The starting design was a 77-residue minibinder that lay with its second and third helices against a LysR substrate-binding domain-containing protein from Arthrobacter. All structures and binding changes described here were computed, not observed.

Target: MNSAEQAVSRYLQDPHATVRIAAFNSAGLTYFGPLLQALAGEGCPRLICHDRDVGQDDFPALTADYDLVIAHRLEHSSPWPESVTALPLVREPLDVAMSDRHRLANAPSVGVTDLIEEQWVSVQDGFPLVPALQAIAVHAGQSLNVTHRINEFCIAAAIVSAGPAIALMPRHTAFSPPGSGIVLKSIDDLPLARRVDILCRPEALHRTAVQHVVSTLQGTVIHTEPQRRILC

Starting design: MRELRRRLRSAYKEAKRELKKIKKKGNSKKNKLREKQLRYIIRELAKYLKNLGKGVNRSAVEFVIRLAKRFLKKIKR

Here is the predicted structure of the unmutated complex.
């Protein structure tokens, strides 16, 4: 084994190497803290976190600048390009967020017909929730009344808690803790979900440190407690 | 872009065919809803066909095509 091969092996095997991870905002809010805590010990990679909130088409390009990218897309949108490796992390249902004083707040769930006359918070064009609202509009057979366009879930949550506007939010990473003034309702006749995936360059998984971060992140995913929310 | 135009046109024609079939059926609540849904989808597909090449991004066009096709498969059953 020559010296060049030994240098490559040491690079790939370095358990303390720096790993750069980017995530969309709600994934960063949910996963970065627990991930950093789990990687605080000896023998762990040095993790550097960045938040990068971009449209679906822009996530793959981030793998040029980051070792790992936590990305999302609406279920049934176009798959990630074959130029990146995509590792499934979680499928997350999308629920309707509303004020706890909303007329539907005490219903166990809602149907699309309950929602068609409501004021909606949407995101700006090119972001994943626009397709989700389009799916609701198709199912209803009519346009929805979009009164606000907000990309950041914490801002959307502030608007929703004030009423009367409603929004779609991810069930497990939404901002509806007890006392927030927000409740989440599933849509019975139109199940909507996002897919959260880890994107990377194919060669990134040859690094032991990167594999360690991926495994740790997969172990920190929480999707069994719908009442668990993170305050903004 | 020529592929997206072809796929949009195909979905549009399919949606119009299904609309004709539904209009020949009775006035049940289900058929009225399906007619309303088909008219909405046809309008959206026509909008994207008209605006293709005028700054509409590829992901938005692909999503509308996929959405229309999933809906059309559902109502054909």

On binder helix 2, Y40 rested on target A137, V138 and G141 through S143, while K36, Q37 and Y48 hydrogen-bonded to target Q142, the H139 backbone and Q134, respectively. On helix 3, F63 sat against target L74, S77, P131 and Q134, and L67 against target Q134, A135 and V138. Binder I41 and F71 also touched V138.

Trial 1 made the binder mutations Y40E+K74L, a change predicted to reduce affinity greatly. Y40 had covered a broad patch, whereas K74 only grazed target H139. The variant could not be placed reliably on the target. Trading an aromatic ring for a carboxylate was the likelier cause, although the mutations were not separated.

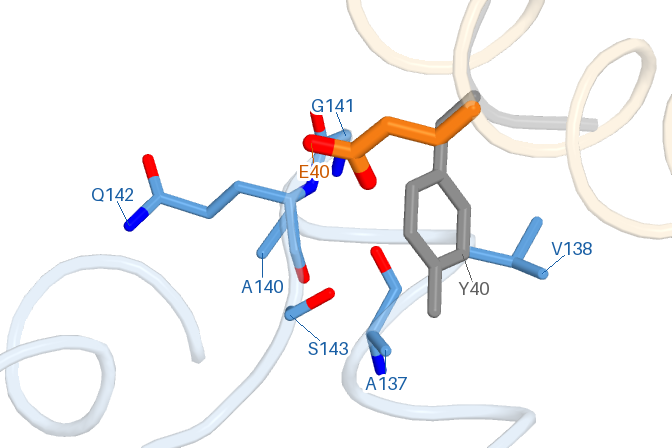
Y40E, overlaid on the earlier pose near target A137, V138 and A140 through S143, with the old side chain gray, the new one orange and target residues blue. In every panel, a dashed line is a polar contact in that particular model; some don't hold up in repeat predictions, and the text doesn't count them.

Trial 2, S59D+E62Y+L67R, left the starting design as much the better predicted binder. S59 and E62 had hydrogen-bonded to target D57 and S78. No dependable pose emerged, but an aspartate could have repelled D57, and arginine would have brought charge to the largely nonpolar patch under binder L67.

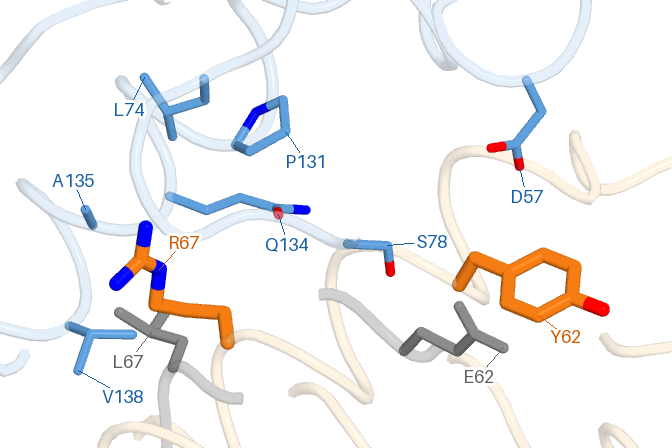
L67R and E62Y with target S78, Q134, A135 and V138.

In trial 3, S59N+E62D+L67K was expected to bind far less tightly than the starting design. Its placement was again uncertain. The mutations at 59 and 62 were milder, which cast suspicion on the feature shared with trial 2, a positive charge replacing L67.

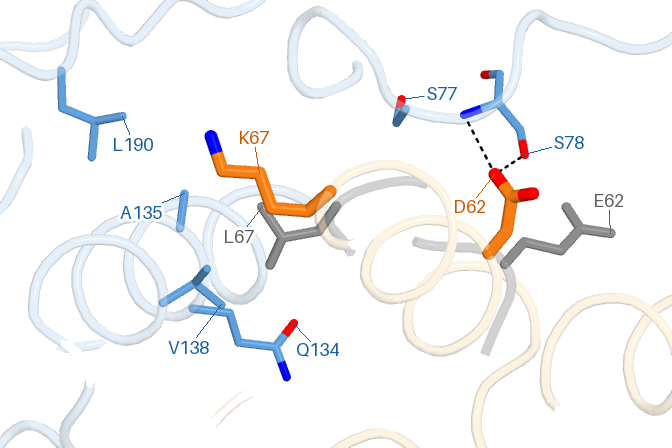
L67K and E62D with target S77, S78, Q134, A135 and V138.

When trial 4 introduced N57Y+R66Y, the modelled complex was tighter, and this variant became the current lead. In a binder loop, N57 had scarcely reached target G126, while Y57 lay against both D125 and G126. On helix 3, Y66 settled on target H76, where arginine had met S77 and S78. Either ring could have supplied useful packing surface. Binder E44 and the R58 backbone also gained hydrogen bonds to target Q134 and D57, respectively, while binder Y48 lost its bond to Q134.

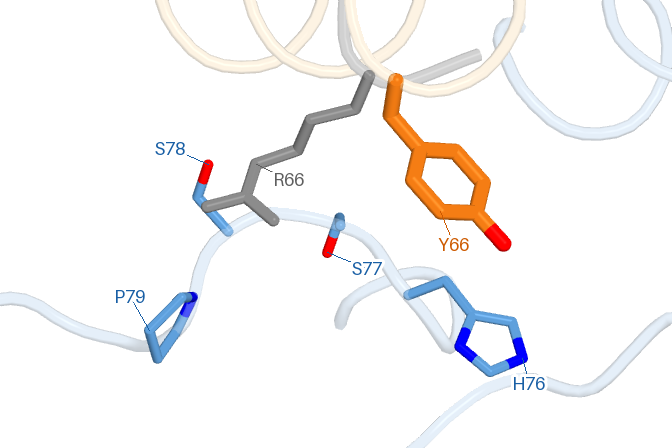
R66Y with target H76, S77, S78 and P79.

Versus the current lead, trial 5's A60E+F71M was predicted to be the stronger binder, and it was carried forward. A60 had made no lasting contact, but E60 reached from helix 3 to hydrogen-bond with the target G126 backbone. That bond may have outweighed repulsion from nearby target D125. F71 had by then lost steady contact, and M71 only brushed target V138.

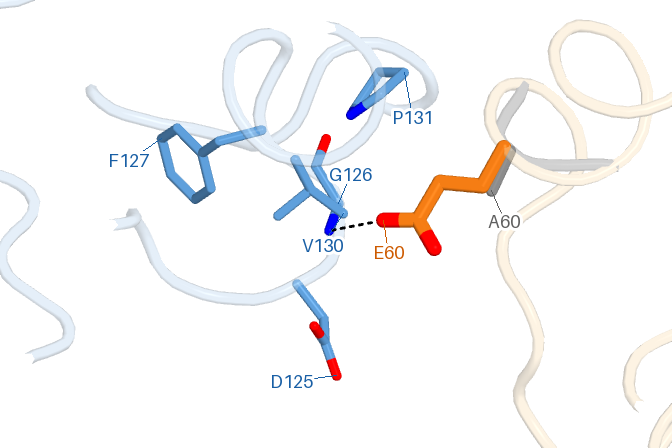
A60E with target D125, G126, F127, V130 and P131.

With E44D+Y48F in trial 6, the modelled complex seemed more loosely bound, so the current lead stayed. On helix 2, D44 kept the hydrogen bond to target Q134, and F48 skimmed Q134 as tyrosine had. These contacts did not explain the decline.

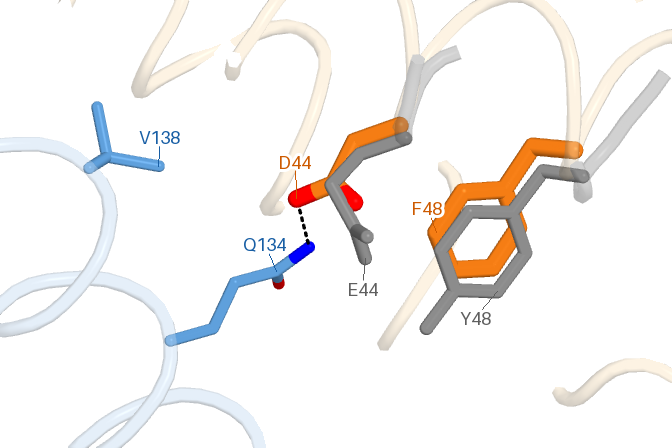
E44D and Y48F with target Q134 and V138.

Trial 7, Q37E+Y66T, was computed to reduce affinity sharply and gave no trustworthy pose. Q37 had bonded to the target H139 backbone, and Y66 had leaned on target H76. Glutamate cannot donate a side-chain hydrogen bond as glutamine can, and threonine offers far less surface than tyrosine, so either could have been responsible.

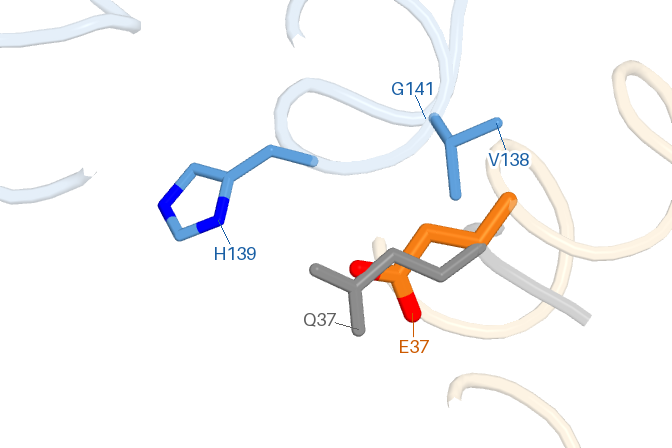
Q37E with target V138, H139 and G141.

Trial 8, R58K+E60A+Y66R, left the current lead as the better predicted binder. K58 preserved the backbone bond to target D57, but A60 gave up the bond to target G126, and R66 moved from target H76 back to S77 and S78. Binder F63 also lost H76. The two reversions were the probable cause.

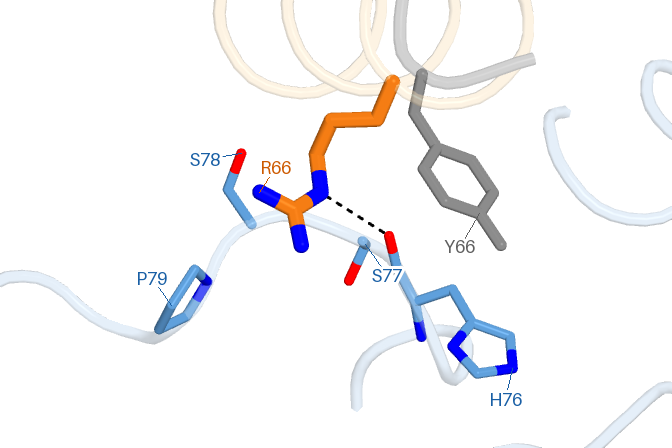
Y66R with target H76, S77, S78 and P79.

In trial 9, K36R+R70K was expected to bind about as well as the current lead, and it was not kept. R36 stayed against target G141 without lysine's hydrogen bond to Q142, and K70 lost arginine's faint touch on target L190. Neither interaction appeared essential.

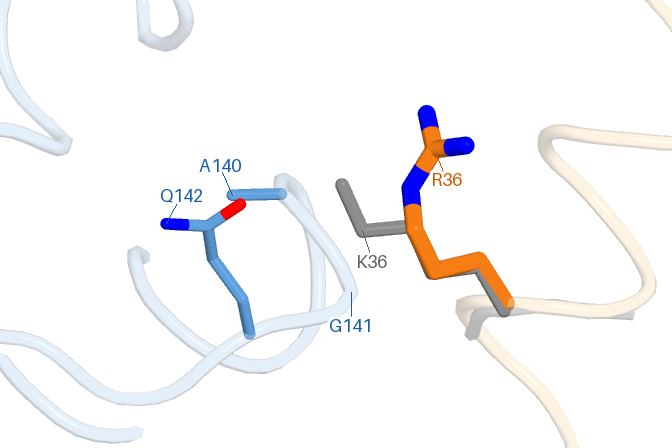
K36R with target A140, G141 and Q142.

When trial 10 introduced E44G+Y66L, the predicted complex was far weaker. Glycine removed the hydrogen bond to target Q134 and may have destabilized helix 2 through its flexibility. L66 still met target H76, though binder F63 no longer did. The damage could have come from either site.

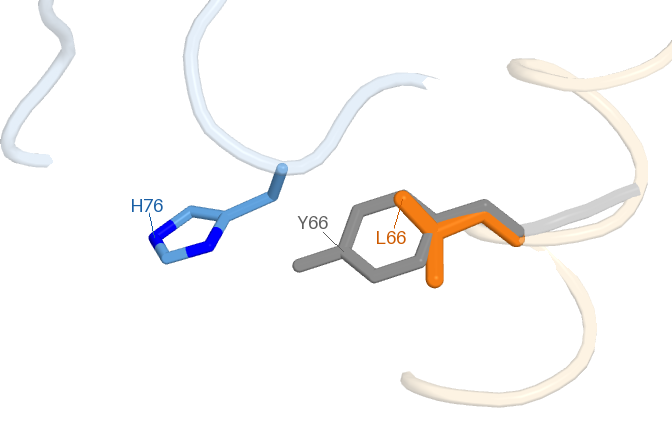
Y66L with target H76.

Versus the current lead, trial 11's F63V+Y66R was computed to be much the weaker binder. V63 retained target S77 and P131 but lost L74 and H76, suggesting that valine was too small to span this surface. R66 replaced ring packing on target H76 with a hydrogen bond to its backbone and contact with S77.

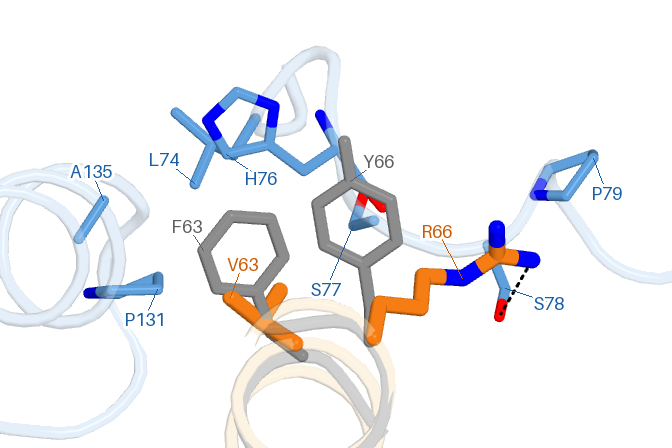
F63V and Y66R with target L74, H76, S77 and P131.

With Q37R+F63Y+V64M in trial 12, the modelled complex seemed more tightly bound, and the variant became the current lead. R37 kept the bond to the target H139 backbone while leaving G141, and Y63 kept phenylalanine's contacts. The longer M64 reached target V138, where valine had touched Q134, and binder Y40 gained a hydrogen bond to Q134. Better nonpolar packing and that bond were plausible contributors, but no mutation was tested alone.

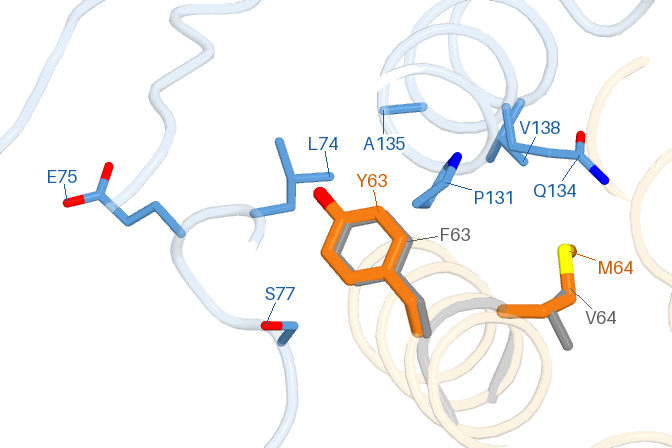
F63Y and V64M with target L74, S77, P131, Q134 and V138.

Trial 13, R37K+R43F, was predicted to reduce affinity. K37 still bonded to the target H139 backbone and added contact with G141, while F43 lost arginine's light touch on target S143. Binder Y40 and E44 both lost hydrogen bonds to target Q134, perhaps costing more than the one Y48 regained there.

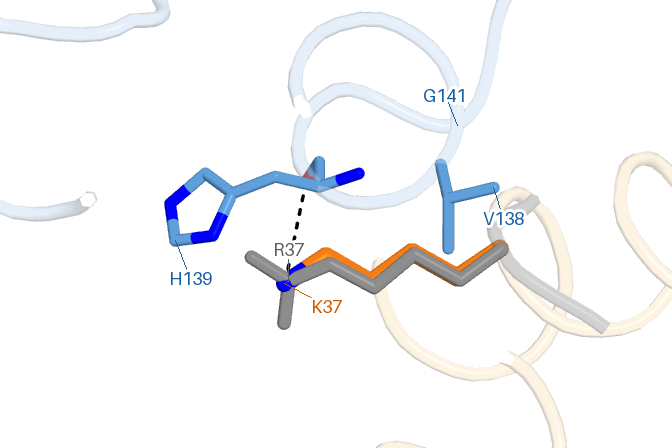
R37K with target V138, H139 and G141.

Trial 14, R37L+Y57M, left the current lead ahead in predicted binding. Leucine, lacking a side-chain donor, forfeited the bond to target H139 and only grazed that region. M57 touched target G55, D57 and G126 but left D125, and binder E60 lost its bond to G126. The missing bonds to the target backbone offered a reasonable explanation.

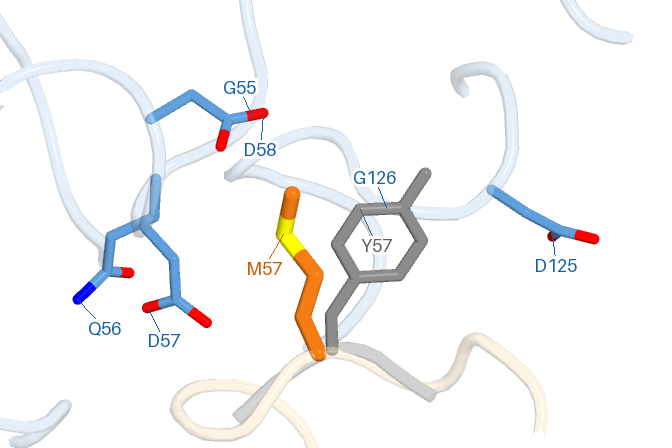
Y57M with target G55, D57, D125 and G126.

In trial 15, R58K+E62R was expected to bind about as well as the current lead, which was retained. Position 58 bonded to target D57 through its backbone, so lysine could serve equally. R62 kept only a glancing contact with target S78, suggesting that glutamate's hydrogen bond there mattered little.

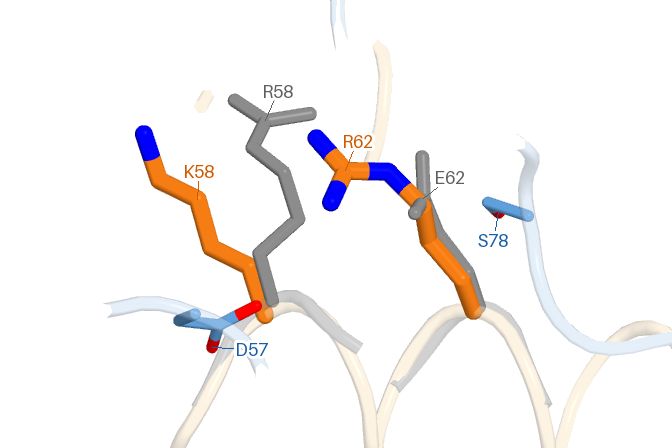
R58K and E62R with target D57 and S78.

The best design came from trial 12. It carried Q37R+N57Y+A60E+F63Y+V64M+R66Y+F71M and was predicted to bind far better than the start, with a confidently modelled interface.

Final design: MRELRRRLRSAYKEAKRELKKIKKKGNSKKNKLREKRLRYIIRELAKYLKNLGKGVYRSEVEYMIYLAKRMLKKIKR

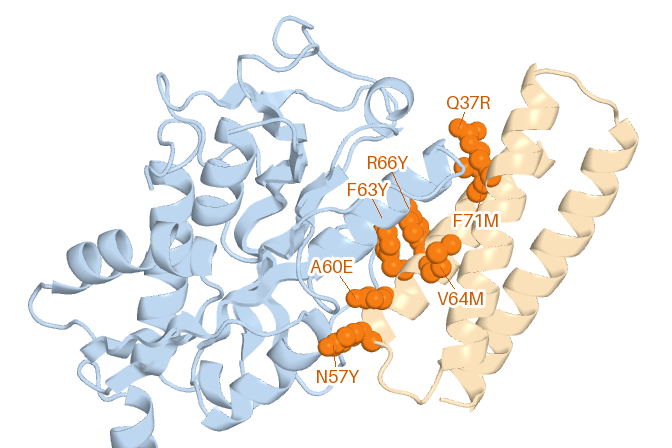
The final complex, with the target pale blue, the binder pale orange and side chains that differ from the start as orange spheres.

Because mutations always came in groups, preferences at single positions remained inferences. The predictions favored a binder with aromatic Y40 and nonpolar I41, M64 and L67 around target V138, a large aromatic at 63 spanning target L74 to P131, and tyrosines at 66 and 57 against target H76 and the D125–G126 loop. They also favored a donor such as arginine or glutamine at 37 for the target H139 backbone, glutamates at 44 and 60 for target Q134 and G126, and serine at 59 for target D57. Binder positions 36, 58, 62 and 70 tolerated the charged replacements in trials 9 and 15. The predictions disfavored variants that put charge at 40 or 67, placed glutamate or leucine at 37, shortened 44 or 63, or replaced Y66.